# Substitutions in a nanobody against a Caballeronia methyltransferase

The target is a class I SAM-dependent methyltransferase from Caballeronia.

Target sequence, possibly a single domain: MSWTAGYNNSVAYTTGFYQEQSPTYLNACLVMQRVAPPSIEKFTYCELGFGQGLTSLILAATHPQGDFYACDFNPVHVLAAASIRDEAKLSNLTLPENSFGELAQGKVELPMFDYITMHGIISWISDETRAQIVQFLKRYLKPGGVVQVSYNAMPGLAQVLPLRRSRRGYA

Starting nanobody, numbered sequentially rather than by an antibody scheme: QVQLQESGGGLVQPGGSLRLSCAASGSISSKNIMGWYRQAPGKQREPVAISLNTGLLFYAEPVKGRFTISRDNAQNKVYLQMNSLKPEDTAVYYCWLVQFGGGSGSWGQGTQVTVSS

This is the structural model for those sequences.
Amino acid sequence: MSWTAGYNNSVAYTTGFYQEQSPTYLNACLVMQRVAPPSIEKFTYCELGFGQGLTSLILAATHPQGDFYACDFNPVHVLAAASIRDEAKLSNLTLPENSFGELAQGKVELPMFDYITMHGIISWISDETRAQIVQFLKRYLKPGGVVQVSYNAMPGLAQVLPLRRSRRGYA
Amino acid sequence: QVQLQESGGGLVQPGGSLRLSCAASGSISSKNIMGWYRQAPGKQREPVAISLNTGLLFYAEPVKGRFTISRDNAQNKVYLQMNSLKPEDTAVYYCWLVQFGGGSGSWGQGTQVTVSS
Repeated sequence: MSWTAGYNNSVAYTTGFYQEQSPTYLNACLVMQRVAPPSIEKFTYCELGFGQGLTSLILAATHPQGDFYACDFNPVHVLAAASIRDEAKLSNLTLPENSFGELAQGKVELPMFDYITMHGIISWISDETRAQIVQFLKRYLKPGGVVQVSYNAMPGLAQVLPLRRSRRGYA
Repeated sequence: QVQLQESGGGLVQPGGSLRLSCAASGSISSKNIMGWYRQAPGKQREPVAISLNTGLLFYAEPVKGRFTISRDNAQNKVYLQMNSLKPEDTAVYYCWLVQFGGGSGSWGQGTQVTVSS
């Protein structure tokens, strides 16, 4: 079986804009749970498995104060999104061309993130790719950062998972 | 908060044209992103046309060359000109807006477009 970057090419995923991935939506959810959210005045944001890239493109275009990164497991998606980013002259969206394994292993310099989001990918990827996502989260999620996971196949099922990185060892 | 109201839907024969209009109320900026989504029966809502705040226009592949999005910021309106309509364009069309400066997105109520002979 041929996998491209550890996911199934036969499934069309991430085809639209999903408001539950936005910093504003996520912060509102956290406030309702009485959890202090990240600042929206300056932040770093990463989308995993961006598909056509509409979510990250629109968020970057509407949040000039944000430093956006978007990673996908299909290099065709990365090239297509980069073409749109460049035509739109978006300077705050970085689309790494590295394999996700390289990113998860820290072989590429990336910032720590206030938000890491993924929509509709976790149930469609290999166990190896899931392990790499966990490794990525451990490496790049800021203390007090937010992880959002949602499922593509079950409308109305979205989870906001506020993960806080431990302060052990580096205080 | 922003409220969106669509109009201009209806029944049209294949090959015909319709012009959808969306009036936005509340705090509106020319830097907002506006666009149109559609939902056919039994299908998920999908993007149709999006006007980025950078001037770039994005169209879904099935509608390229047939549909045109445009804006009138003075009247706080966005339009979708739909030409050469096909039965597969039959759907509820939703106006959509993301506010500049941190909006999460707002939806209109939708307007029905039916393309049938």

All structures and binding outcomes here are computed predictions, not measurements.

## F100L

The binder's Phe100, in CDR3, rests against target Thr62 and Pro64. How would F100L change the interaction?

It is predicted to weaken it greatly, so the starting design remains the running best. No reliable binding pose emerges, suggesting that leucine cannot replace the broad aromatic ring.

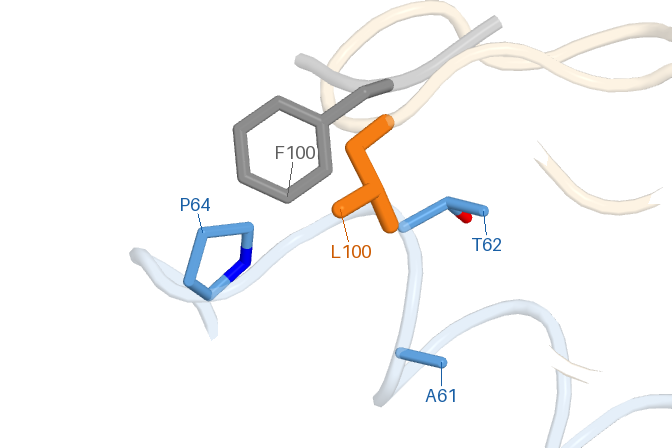
F100L beside target Ala61, Thr62 and Pro64, with the old side chain gray, the new one orange and target residues blue. Here and below, any dashes link polar atoms that lie close in one sampled model; some don't hold up in repeat predictions, and the text doesn't count them.

## G102D

Gly102 in CDR3 makes a backbone hydrogen bond to target Thr24. Does the G102D variant at least match the running best?

Yes, it surpasses it in predicted binding and is carried forward. Asp102 keeps the bond while the pose shifts: binder Gly101 gains a backbone hydrogen bond to target Gln65, and binder Ser104 loses its packing against Thr24. Replacing flexible glycine may steady the loop.

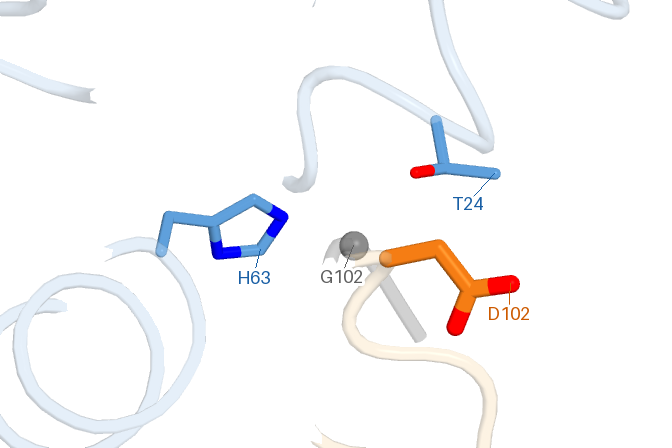
G102D with target Thr24 and His63.

## F58V

Phe58 in CDR2 lies against target Ile84. Does F58V help or harm binding?

Neither, the prediction says, and Phe58 stays. Valine only grazes Ile84 and binder Gly101 loses its bond to target Gln65, but framework Pro47 gains contact with target Thr15 and Leu54, which may compensate.

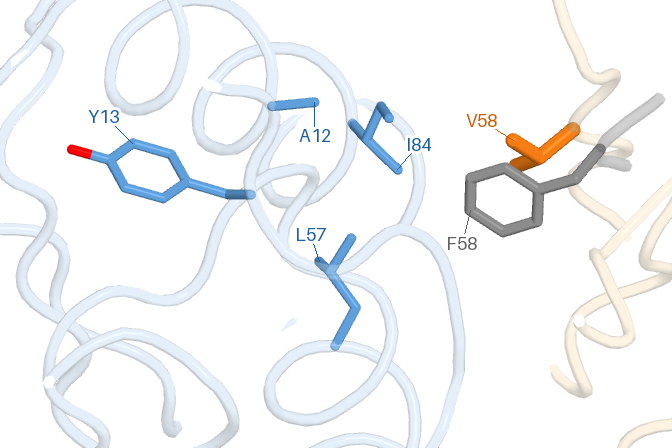
F58V with target Ala12, Tyr13, Leu57 and Ile84.

## F100L alongside Asp102

With Asp102 in place, binder Phe100 still covers target Thr62 and Pro64. Is F100L predicted to improve on this running best?

No, it is a large step backward and is discarded. Again no dependable pose is found, so the altered loop apparently still needs the ring.

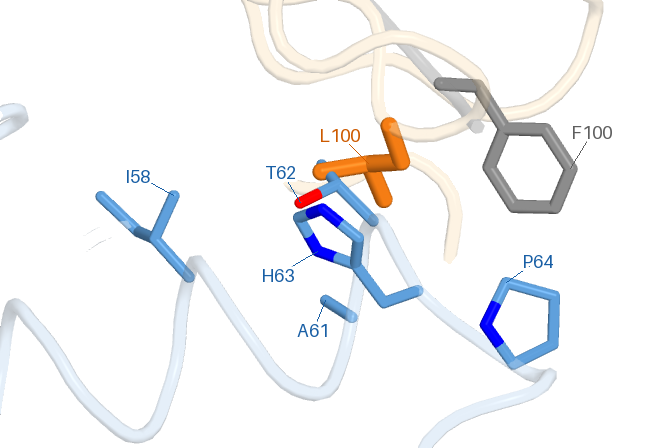
F100L overlaid on the earlier design's pose, near target Thr62, His63 and Pro64.

## L52Y

Leu52 in CDR2 just brushes target Ile58 and Ala88. Could L52Y cost the binder some grip?

Yes, the predicted grip loosens sharply, and Leu52 stays. There is no trustworthy pose to inspect, but tyrosine's hydroxyl may be poorly accommodated in this nonpolar patch.

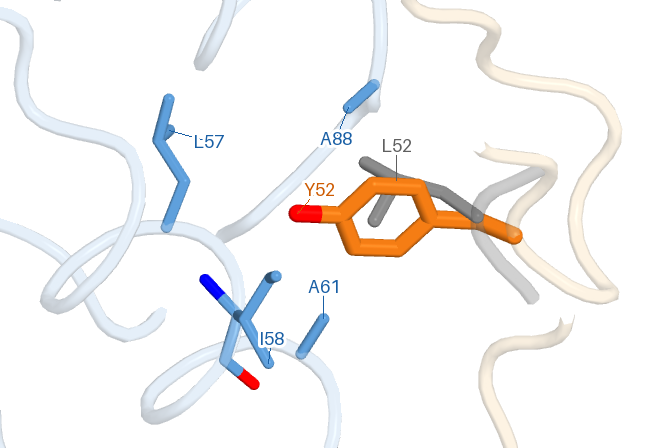
L52Y overlaid on the earlier design's pose, with target Leu57, Ile58, Ala61 and Ala88.

## L52K and L56F

In CDR2, Leu52 skims target Ile58 and Ala88, while Leu56 leans on target Glu87 and Ala88. With L52K and L56F, does the binder become less sticky?

Yes, far less sticky in the model, and both are dropped. The variant cannot be placed with confidence. Burying lysine's charge, adding bulk at position 56, or both could be responsible.

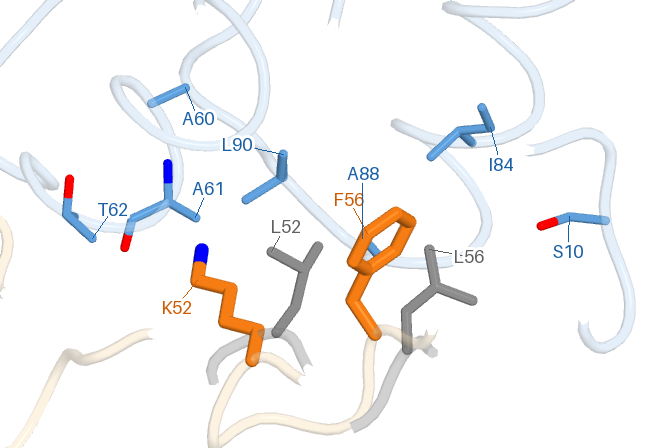
L52K and L56F overlaid on the earlier design's pose, near target Ala61, Ile84 and Ala88.

## L52F

Binder Leu52 makes only glancing contact with target Ile58 and Ala88. How would L52F change the interaction?

It is predicted to strengthen it, giving a new running best. Phe52 settles against target Leu57, Ile58 and Ala61. Binder Pro47 gains contact with target Leu54, and binder Thr54 hydrogen-bonds to the backbone of target Ala88. The ring probably fills a hydrophobic space along the helix, which points to tyrosine's hydroxyl as the earlier problem.

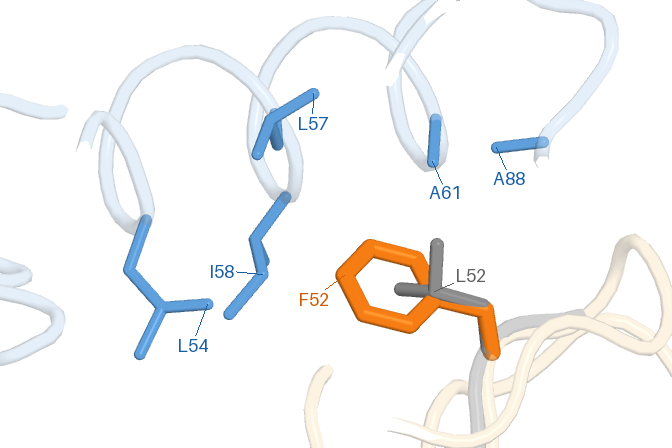
L52F with target Leu54, Leu57, Ile58, Ala61 and Ala88.

## L56A and G103A

Binder Leu56 contacts target Glu87 and Ala88, and Gly103 in CDR3 grazes target Phe17, Thr62 and His63. Is the variant with L56A and G103A at least as good as the running best?

Yes, it is predicted to be better, and both are kept. Ala56 preserves leucine's contacts, while Ala103 adds light touches on target Gln19, Ser22 and Leu59. Binder Phe52 reaches target Ile84. Binder Gly101 gains a backbone hydrogen bond to His63, as neighboring Asp102 loses its own to target Thr24 and His63. Less bulk at 56 or a firmer loop at 103 might help, but their effects cannot be separated.

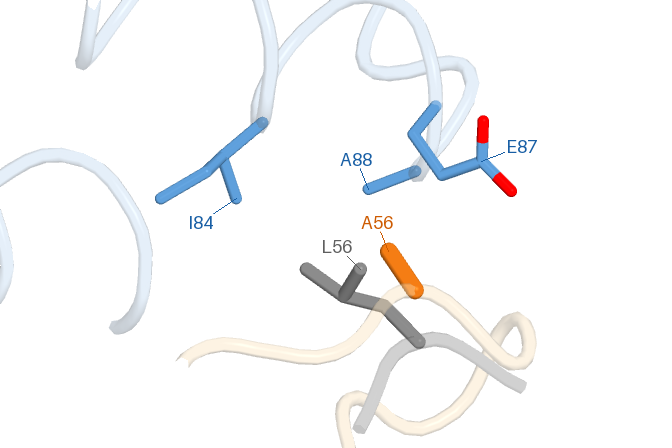
L56A with target Ile84, Glu87 and Ala88.

## Q99E

Gln99 in CDR3 scarcely reaches target Thr62. Does Q99E help or harm?

Neither, by prediction, so it is not adopted. Glutamate is just as peripheral, probably leaving its charge little to act on, though binder Pro47 loses contact with target Thr15.

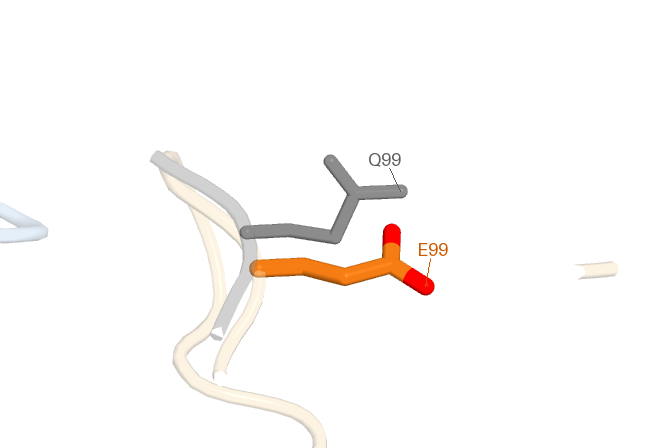
Q99E, with no target residue near enough to draw.

## F58Q and F100L

Binder Phe58 now meets target Gln52, Leu54 and Ile84, and binder Phe100 meets target Thr62 and Pro64. Are F58Q and F100L together a predicted improvement?

No, they are a large step backward, and neither is kept. Gln58 retains only Ile84. Leu100 keeps both partners, but despite added packing elsewhere, backbone hydrogen bonds from binder Gly101 and Gly105 to target His63 and Gln19 disappear. Its earlier results make F100L the likelier cause, though F58Q may contribute.

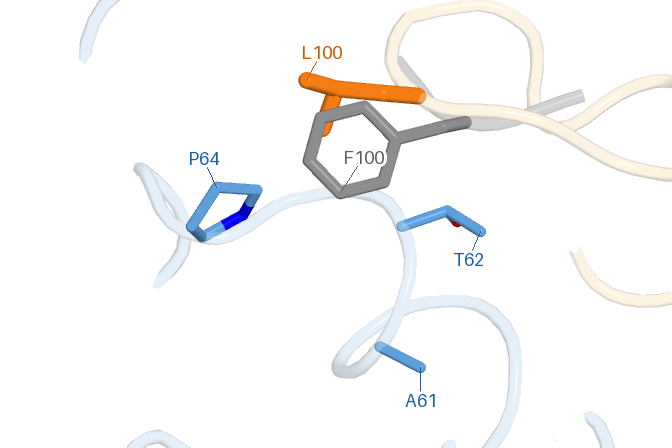
F100L with target Ala61, Thr62 and Pro64.

## F100Y and D102S

In CDR3, Phe100 sits on target Thr62 and Pro64, and Asp102 on target Thr24. Could F100Y with D102S loosen the grip?

No, the modelled grip stays about as before, and the running best stands. Tyr100 keeps the ring's contacts, and Ser102 makes a backbone hydrogen bond to Thr24. This suggests that either ring suits position 100 and that 102 needs no charge.

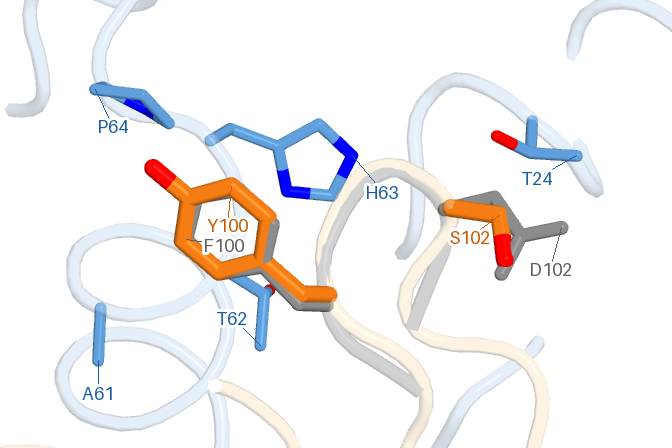
F100Y and D102S with target Thr24, Thr62, His63 and Pro64.

## A103S and S104I

Binder Ala103 lightly touches a target patch including Phe17, Thr62 and His63, while binder Ser104 brushes target Gln19. Do A103S and S104I make the binder less sticky?

No, it is predicted to be about equally sticky, and neither is adopted. Ser103 hydrogen-bonds to Thr62 and His63, Ile104 skims target Gln19 and Thr24, and binder Asp102 regains its backbone bond to Thr24. The new bonds may merely repay the cost of displacing water.

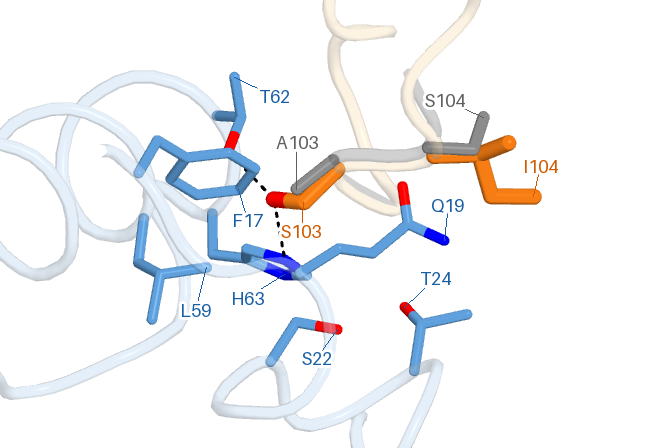
A103S and S104I with target Phe17, Gln19, Thr24, Thr62 and His63.

## L57T

The binder's own Leu57, in CDR2, hardly contacts target Ile84. How would L57T change the interaction?

It likely wouldn't, according to the model, and leucine stays. Threonine only grazes target Glu87, so this position seems marginal to the interface.

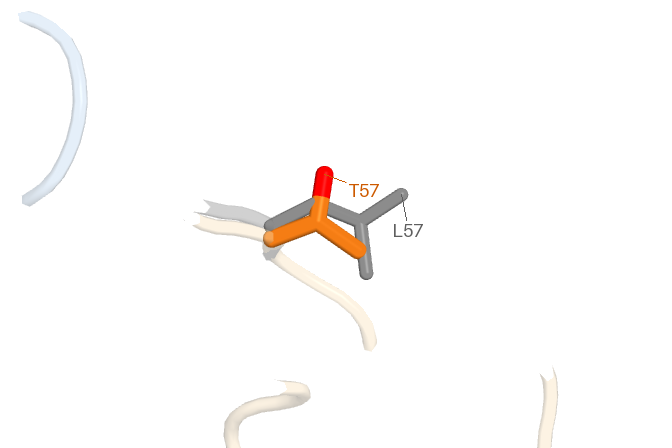
L57T, with no target residue close enough to show.

## K31I

Lys31 in CDR1 has no consistent target contact. Does the K31I variant measure up to the running best?

No, its predicted binding falls short, and Lys31 stays. Ile31 brushes target Ala61, Thr62 and Pro64, and binder Phe52 gains target Ala88. However, framework Tyr37 loses its hydrogen bond to the backbone of target Phe17, and binder Pro47 and Val98 lose target Thr15 and Ile58, respectively. Isoleucine may nudge the binder away from more useful contacts.

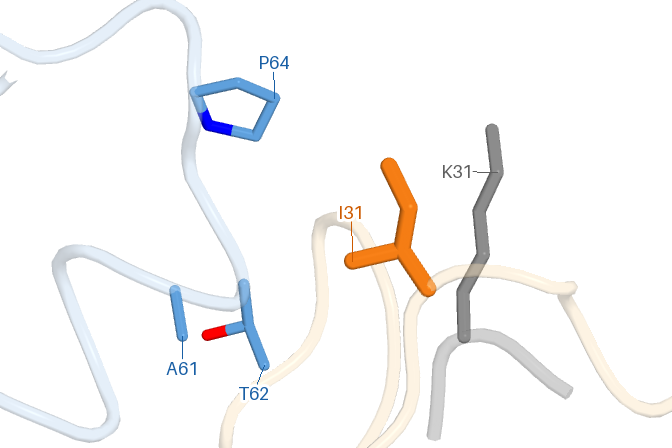
K31I with target Ala61, Thr62 and Pro64.

## T54Y and W96S

Thr54 in CDR2 touches target Ala88 and hydrogen-bonds to its backbone, while Trp96 in CDR3 presses against target Phe17 and Ile58. Do T54Y and W96S help or harm?

They harm predicted binding severely and are discarded. No credible pose remains. Removing tryptophan plausibly leaves a hydrophobic gap, but bulky Tyr54 could also interfere.

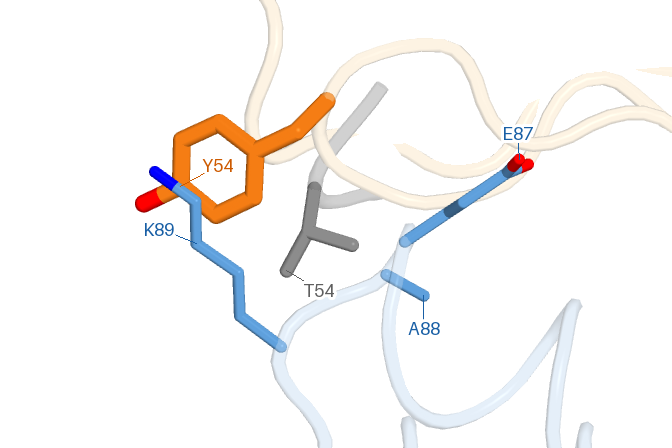
T54Y with target Glu87, Ala88 and Lys89.

## A103L

Binder Ala103 sits loosely among target Phe17, Gln19, Ser22, Leu59, Thr62 and His63. Is A103L predicted to improve on the running best?

No, it is a step backward, so alanine stays. Leucine packs against Phe17, Thr62 and His63, but binder Tyr37 loses its bond to Phe17, and binder Val98 and Phe100 lose target Ile58 and Pro64, respectively. The larger side chain may wedge the surfaces apart.

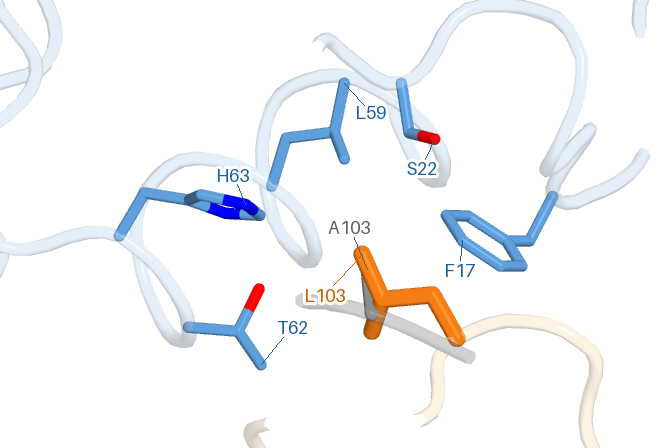
A103L with target Phe17, Ser22, Leu59, Thr62 and His63.

## V98R and F100R

In CDR3, Val98 lies against target Phe17 and Ile58, and Phe100 against target Thr62 and Pro64. Could V98R with F100R cost some grip?

Yes, the predicted grip loosens greatly, and both are rejected. No convincing pose forms. Long, charged arginines probably suit this largely nonpolar surface poorly, although the share of each is unknown.

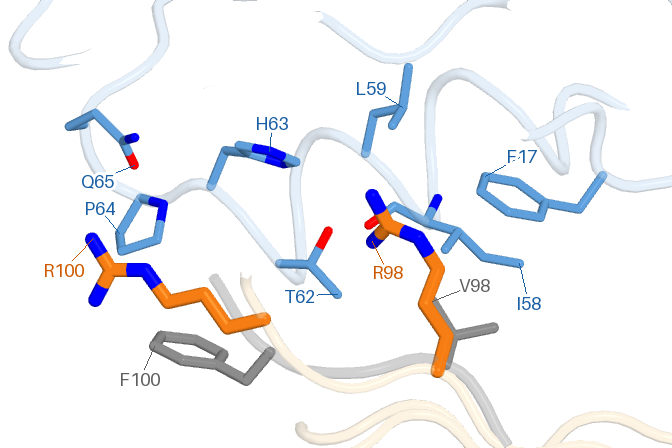
V98R and F100R overlaid on the earlier design's pose, near target Phe17, Ile58, Thr62 and Pro64.

## F58I

Binder Phe58 spans target Gln52, Leu54 and Ile84. With F58I, does the binder become less sticky?

No, computed binding is about equal, and the running best is unchanged. Ile58 keeps only Ile84, while binder Pro47 and Phe52 lose target Gly16 and Ile84, respectively. The contacts do not explain why these losses cost so little.

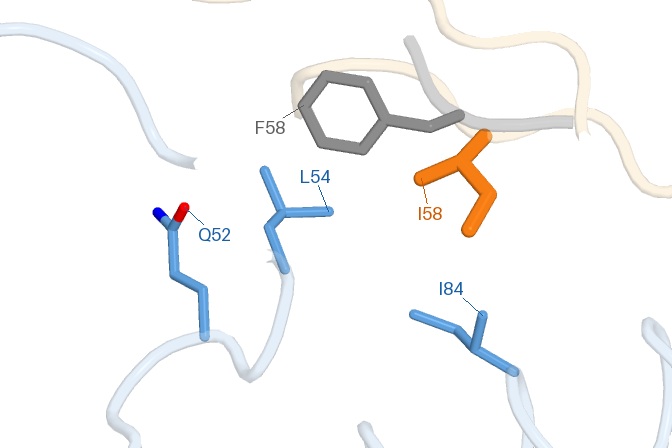
F58I with target Gln52, Leu54 and Ile84.

## What this target wants from a binder

The overall best design carries L52F, L56A, G102D and G103A, and is predicted to bind far better than the start.

Its sequence: QVQLQESGGGLVQPGGSLRLSCAASGSISSKNIMGWYRQAPGKQREPVAISFNTGALFYAEPVKGRFTISRDNAQNKVYLQMNSLKPEDTAVYYCWLVQFGDASGSWGQGTQVTVSS

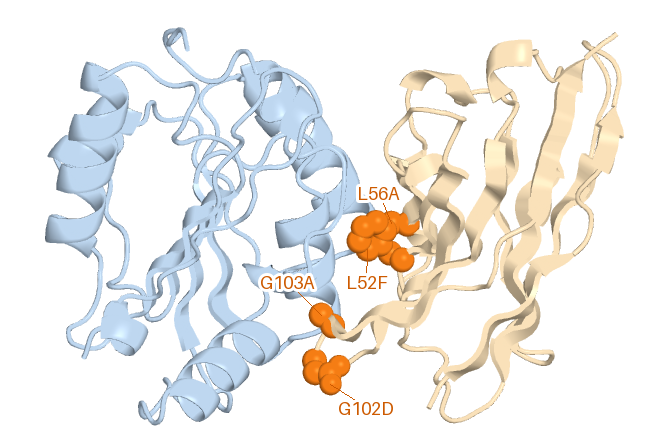
The whole final complex, with the target pale blue, the binder pale orange and side chains that differ from the start as orange spheres.

The predictions favor hydrophobic cover for target Phe17 and the helical face from Leu54 to Thr62, supplied by binder Ile33, Pro47, Ile50, Phe52, Trp96 and Val98. They prefer phenylalanine at binder position 52 and an aromatic ring at 100, against target Thr62 and Pro64. Around this core, binder Tyr37, Asn53 and Thr54 hydrogen-bond to the target's backbone, while binder Gly101 and Gly105 bond through their own backbones.

Elsewhere in the binder, they favor aspartate over glycine at 102, with serine apparently acceptable, and small residues at 56 and 103, whose benefit appears only as a pair. Positions 57, 58 and 99 tolerate the single substitutions tried, without gain.

The predictions argue against leucine at 100 or 103, tyrosine at 52 and isoleucine at 31. On the weaker evidence of paired substitutions, they also discourage removing Trp96 or putting positive charge at 52, 98 or 100.